An arginine rises from a helix among the alanines and leucines of this site on an Actinomycetes DNA-binding transcriptional regulator, an XRE-family helix-turn-helix domain. The binder is a nanobody, numbered sequentially rather than by an antibody scheme. All structures and changes in binding are computed predictions, with no measurement to confirm them.

Target: MSRVRAAQLPPVAVRRSIRRRANASLRDMGLTLGVSPMTVLRWEHGTSEPRLENAIAYRRLLDALHEATR

Starting design: EVQLVESGGGLVRAGGSLRLSCAASLRPSDFPGASLGWFRQDPGKEREFVAAILWGLNVTSYPDSVKGRFTISKDNARNAVYLQMNNLKPEDTAVYYCAVARLSSRRPEDYDYWGQGTQVTVSS

Computed backbone of the complex, before any changes:
């Protein structure tokens, strides 16, 4: 699988839903990803986009949280 | 310098249980997004993912082959993780390795630090 496909993210509303179902705060996400909570908030609102490396990391985290809560 | 030390391996009959421990010299809180995992390997084969815990969020991950039988847990005070292995089968026989990554992953290549391994042998 290409790194571009590994960086593909779900729709912004789905990102927030996955986080909230896992009872994870924006701060928890930021600490895990090495970014500020405000950065995670912007990604959830679609007002900014993670660069390739951050998108890969964010996708992995969202996948792990989704898997853990299904 | 990160050191990981596994312990708790041994010989057990099929259906039995073992509890592995992994003590880390680093504090996982010093690495945002630290993931501690267990992998296992037979000689001549690639390392196989067994379990991982995402330290800060206490999120766990398992492949279908061990789900329901193995449980990973952590001890923040000791910077340690444990793998409780129940209902062991001969196919669980392997060297078990503890590993650390900066990001949650089931892929061995994403883990930066590895222990020396502990042997688990399940006899039938």

## Design 1

V59→L alters CDR2 of the starting design, which has no reliable pose from which to read contacts. The calculation favors the replacement, making this the current lead. L59 rests against target A64, L65 and A68, and its longer hydrocarbon chain probably helps it reach this nonpolar helix face.

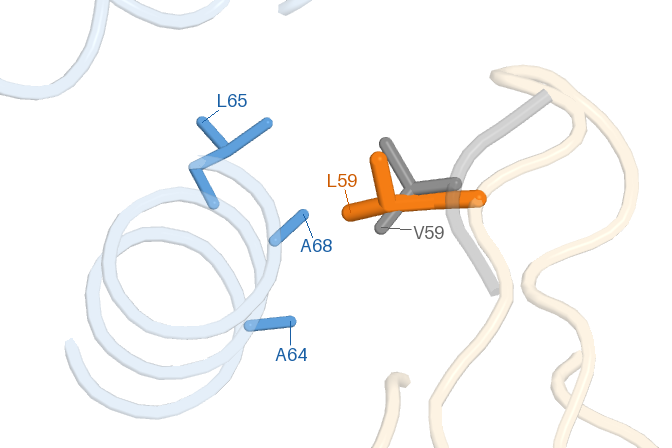
V59→L beside target A64, L65 and A68, with the old side chain gray, the new one orange and target residues blue. Dashes in these pictures mark polar contacts in a single prediction; a bond that most other predictions lack is treated as absent in the text.

## Design 2

L59→F + D110→S changes that leucine and a CDR3 aspartate salt-bridged to target R60. The pair is strongly disfavored. No dependable pose remains, so ring bulk and the lost charge pairing are both possible causes.

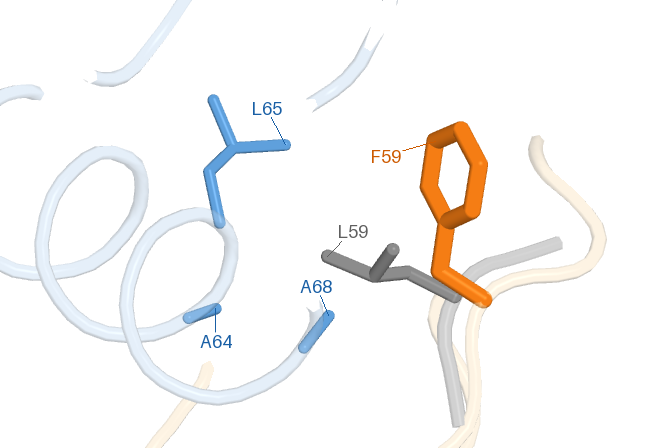
L59→F laid onto the earlier pose, near target A64, L65 and A68.

## Design 3

G33→K + L103→Q + S104→N + D110→N spans CDR1 and CDR3. G33 grazes target T32, L103 lies against target A57 and R60, S104 brushes target R60 and A64, and D110 holds its salt bridge.

The calculation disfavors the set. The binder adopts a different pose, with K33 and N104 bonding to target D28, while Q103 and N110 make no lasting contact. The new polar bonds apparently do not repay the lost interactions.

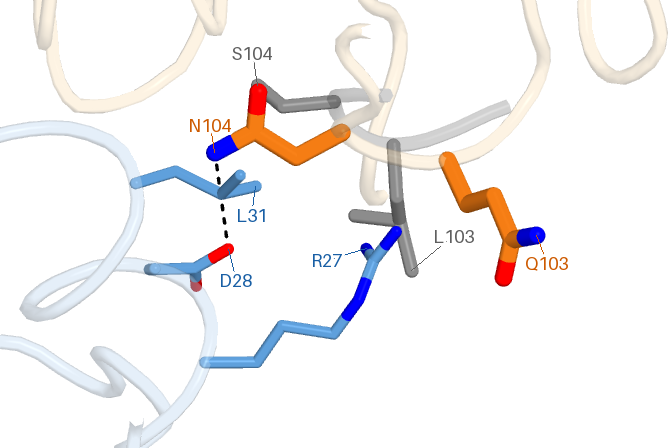
L103→Q + S104→N near target R27, D28 and L31, with the old binder laid onto the new pose.

## Design 4

R102→F replaces a CDR3 arginine that hydrogen-bonds to the target L33 backbone and, through its own backbone, to target R60. This single replacement is heavily disfavored, and the pose becomes uncertain. A rigid, nonpolar ring cannot reproduce arginine's side-chain hydrogen bond, which may be part of the reason.

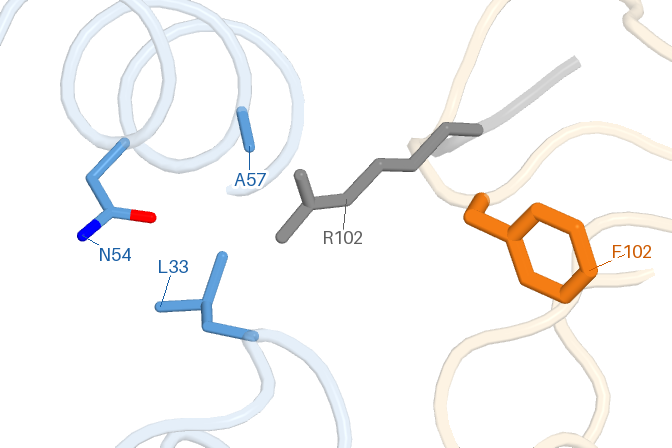
R102→F near target L33, N54 and A57.

## Design 5

In P32→V + G33→T + L103→R + D110→E, the CDR1 residues skim target T32 (P32 also L31), and both CDR3 residues contact target R60. The calculation disfavors the combination by a wide margin and finds no reliable pose. R103 could repel target R60, but no replacement is tested alone.

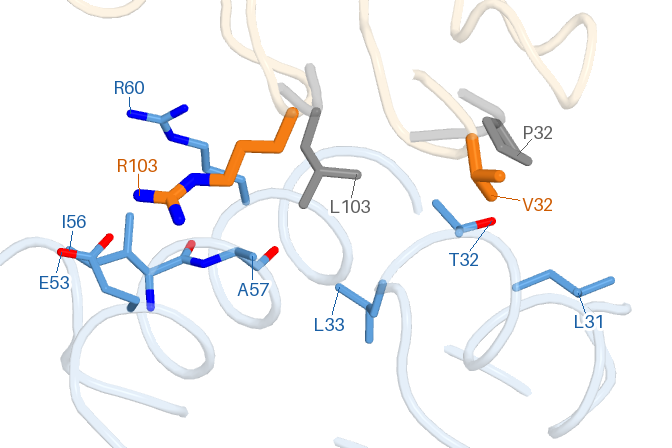
L103→R + P32→V laid onto the earlier pose, near target L31, T32, A57 and R60.

## Design 6

L57→F enlarges a CDR2 leucine resting on target D28. The result is disfavored. F57 reaches target A24, D28, M29, L61 and L65, but binder L59 loses target A64 and L65, and binder S61 loses its hydrogen bond to target E67. The ring seems to gain contacts at its neighbors' expense.

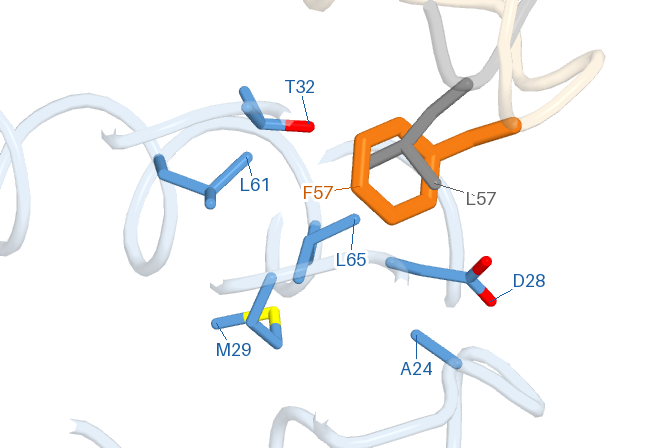
L57→F among target A24, D28, M29, T32, L61 and L65.

## Design 7

L103→F + S104→G changes the leucine on target A57 and R60 and the serine skimming target R60 and A64. The calculation disfavors it. F103 adds target T32 and L33 to its contacts, yet the bond from binder S61 to target E67 disappears. The ring or the more flexible glycine may shift the binder's seating.

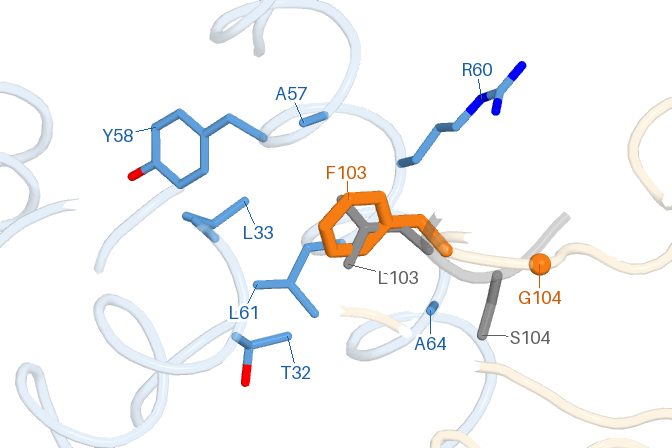
L103→F + S104→G near target T32, L33, A57, R60 and A64.

## Design 8

S61→N + S105→N replaces the CDR2 serine bonded to target E67 and a CDR3 serine with no regular contact. Strongly favored by the calculation, this becomes the current lead.

N61 hydrogen-bonds to the backbone of target A64 and A68 and rests on target E67 and A68, while N105 meets target A64. The longer amides plausibly reach the end of this helix better than serines do, though their contributions cannot be separated.

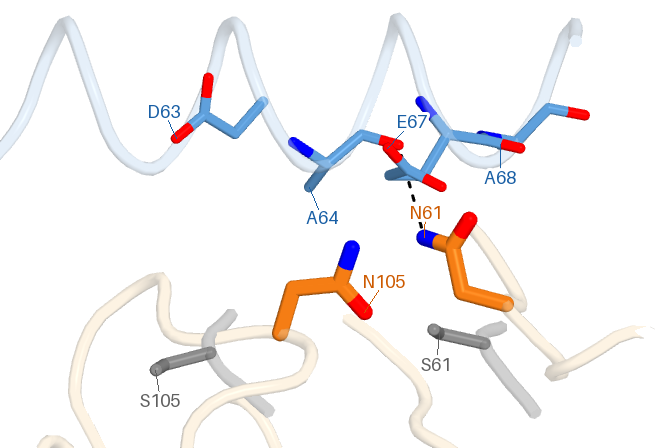
S61→N + S105→N beside target D63, A64, E67 and A68.

## Design 9

P32→A + G33→Q + G56→Q + L59→V alters two residues grazing target T32, a CDR2 glycine without contacts, and the leucine on target A64, L65 and A68. The set is favored, and all four replacements enter the current lead.

Q33 hydrogen-bonds to the target T32 backbone, Q56 covers target L31 and T32, and V59 keeps only target L65. Binder L54 and L57 gain target A64 and L61, respectively, while binder N61 and R102 lose their bonds to the target backbone. Broader coverage around target T32 may outweigh those losses, and leucine at 59 proves dispensable in this setting.

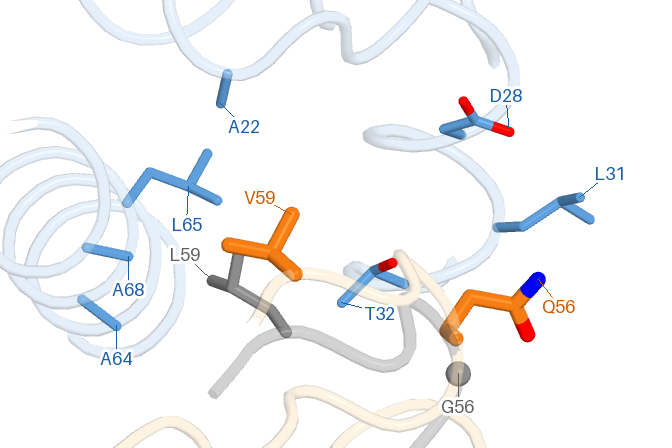
L59→V + G56→Q near target D28, L31, T32, A64, L65 and A68.

## Design 10

L57→A + N61→D + R102→K + S104→K affects L57 on target D28 and L61, N61 on target A68, and two residues at target R60. It is sharply disfavored, with no trustworthy pose. Lost nonpolar bulk could contribute, as could like charges placed near target E67 and R60.

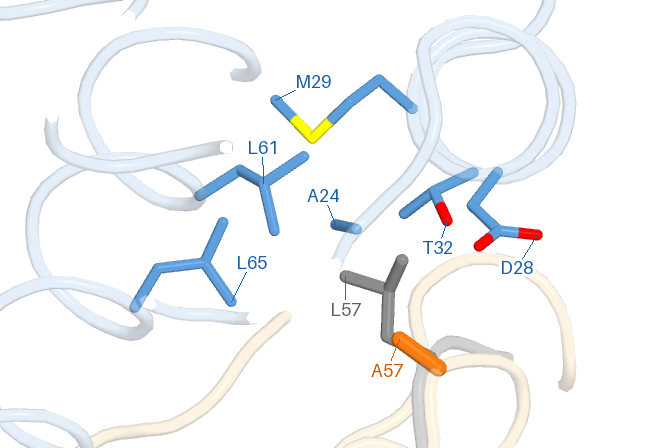
L57→A laid onto the earlier pose, near target D28, M29, L61 and L65.

## Design 11

Q33→R + Q56→N + N61→S + D112→L changes both glutamines at target T32, the asparagine on target A68 and a noncontacting CDR3 aspartate. The calculation strongly disfavors them together.

R33 bonds to the backbone of target T32 and L33, S61 retains target A68, and L112 stays clear. However, the shorter N56 only skims its partners, and binder L54 and L103 lose target A64 and A57, respectively. Looser packing may explain the decline.

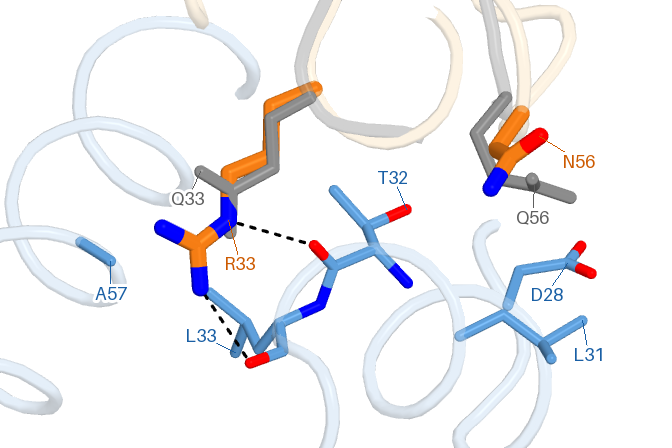
Q33→R + Q56→N near target D28, L31, T32, L33 and A57.

## Design 12

R102→S + R106→K replaces two CDR3 arginines, one bonded through its backbone to target R60 and the other just reaching target E67. This pair is disfavored. S102 preserves the backbone bond, and K106 forms a salt bridge with target E67 but sits near the like-charged target R70. Repulsion or loss of the long side chain at 102 may matter, but the contacts leave the cause open.

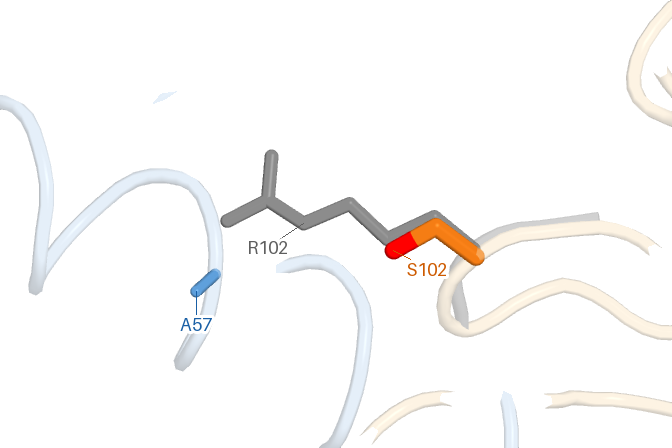
R102→S near target A57.

## Design 13

P108→A + D110→S changes a CDR3 proline without contacts and an aspartate that now only brushes target R60. The calculation is essentially indifferent, and the current lead stays. Neither new residue holds a target contact, suggesting that both positions are peripheral in this pose.

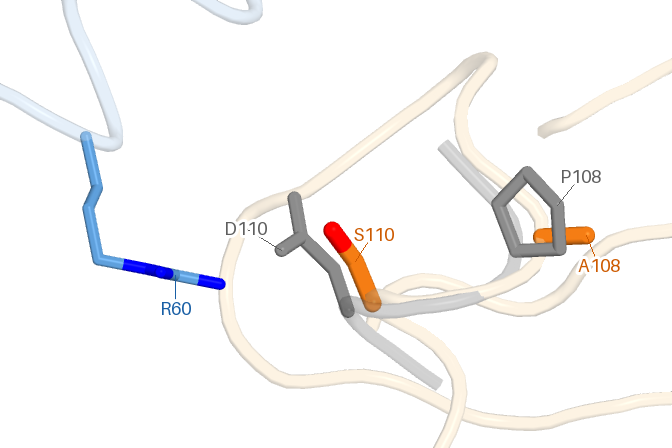
P108→A + D110→S near target R60.

## Design 14

L57→D + V59→L alters the CDR2 residues on target D28 and L61, and on target L65. The design is heavily disfavored and has no dependable pose. Leucine at 59 served earlier leads, so suspicion falls on D57, which would put a negative charge between an aspartate and nonpolar side chains.

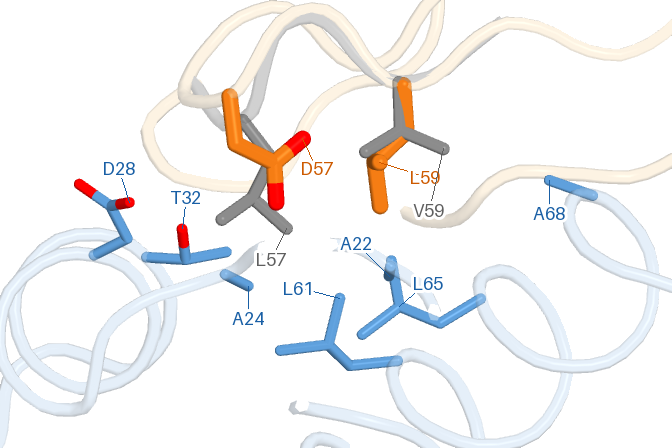
L57→D + V59→L laid onto the earlier pose, near target D28, L61, L65 and A68.

## Design 15

Q33→E + S104→N changes the glutamine bonded to the target T32 backbone and the serine grazing target R60. The calculation disfavors this by a large margin.

E33 loses the bond, consistent with a carboxylate lacking the amide's hydrogen-bond donor, while N104 still only grazes target R60. Binder R102 and L103 both lose their hold on that arginine, which a few gains elsewhere apparently fail to offset.

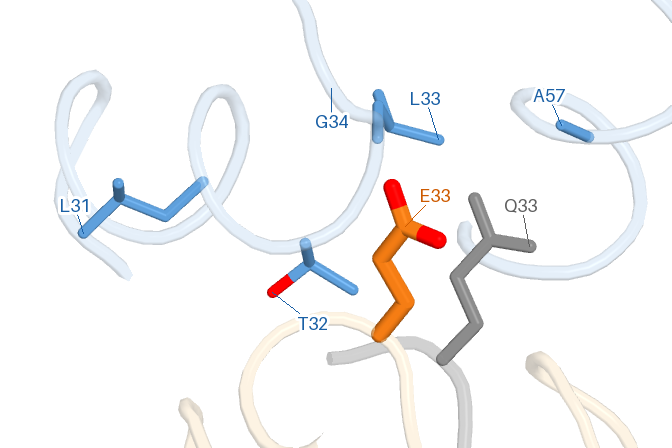
Q33→E near target L31, T32, L33, G34 and A57.

## Design 16

A101→G + D110→S replaces a noncontacting CDR3 alanine and the aspartate brushing target R60. The calculation favors the pair, which becomes the current lead.

Neither position gains a contact, but binder Q33 settles onto target T32 and the binder R106 backbone bonds to target E67, while binder L54 leaves target A64. Since D110→S made little difference alongside P108→A, glycine may be letting the loop adjust, although it is not tested alone.

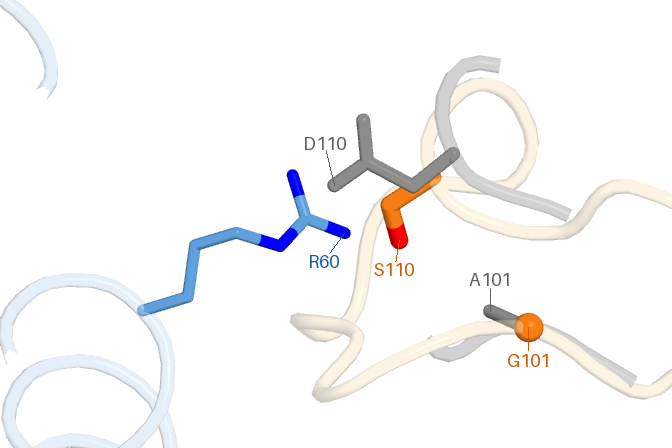
A101→G + D110→S near target R60.

## Design 17

L103→F + R106→W puts rings in place of the leucine on target A57, R60 and L61 and the arginine at target E67. The combination is disfavored.

F103 gains target T32 and L33 but loses target L61, and W106 covers target A64, E67 and A68. Binder Q33 and Q56 lose their bond and packing, respectively, at target T32, possibly because F103 crowds them.

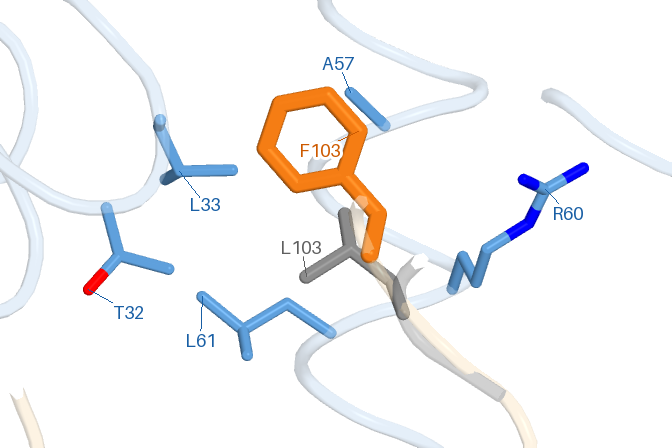
L103→F near target T32, L33, A57, R60 and L61.

## What the predictions favor

Design 16 is the best overall and is strongly favored over the start. It carries P32→A + G33→Q + G56→Q + S61→N + A101→G + S105→N + D110→S, with valine restored at 59.

Final design: EVQLVESGGGLVRAGGSLRLSCAASLRPSDFAQASLGWFRQDPGKEREFVAAILWQLNVTNYPDSVKGRFTISKDNARNAVYLQMNNLKPEDTAVYYCAVGRLSNRRPESYDYWGQGTQVTVSS

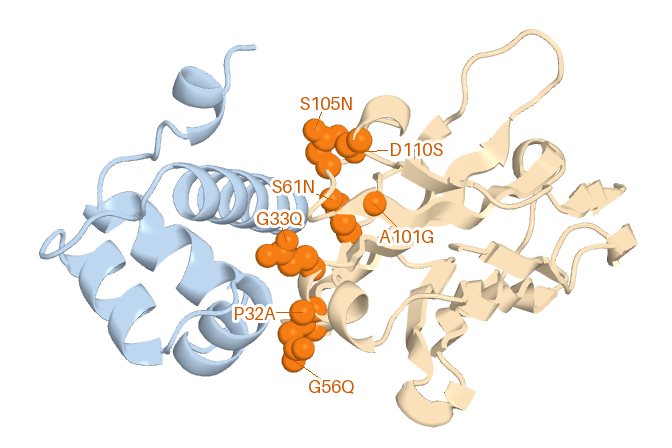
The final complex, with the target pale blue, the binder pale orange and side chains that differ from the start as orange spheres.

The predictions favor medium-sized aliphatic side chains on the target's nonpolar helix face: binder L54 and V59 on target L65, and binder L57 and L103 on target L61. Neutral amides suit the edges, with binder Q33 and Q56 at target T32 and binder N61 at target E67 and A68. Binder R102 and R106 bond through their backbones to target R60 and E67, and every design replacing either arginine is disfavored despite the positive charges nearby.

The calculation argues against phenylalanine at binder 57 or 102, each tested alone. Evidence from combined replacements also cautions against rings at 59 or 103, polar residues at 103, and acids at 33 or 57. Extra contacts at one position offer little predicted benefit when they displace those of its neighbors.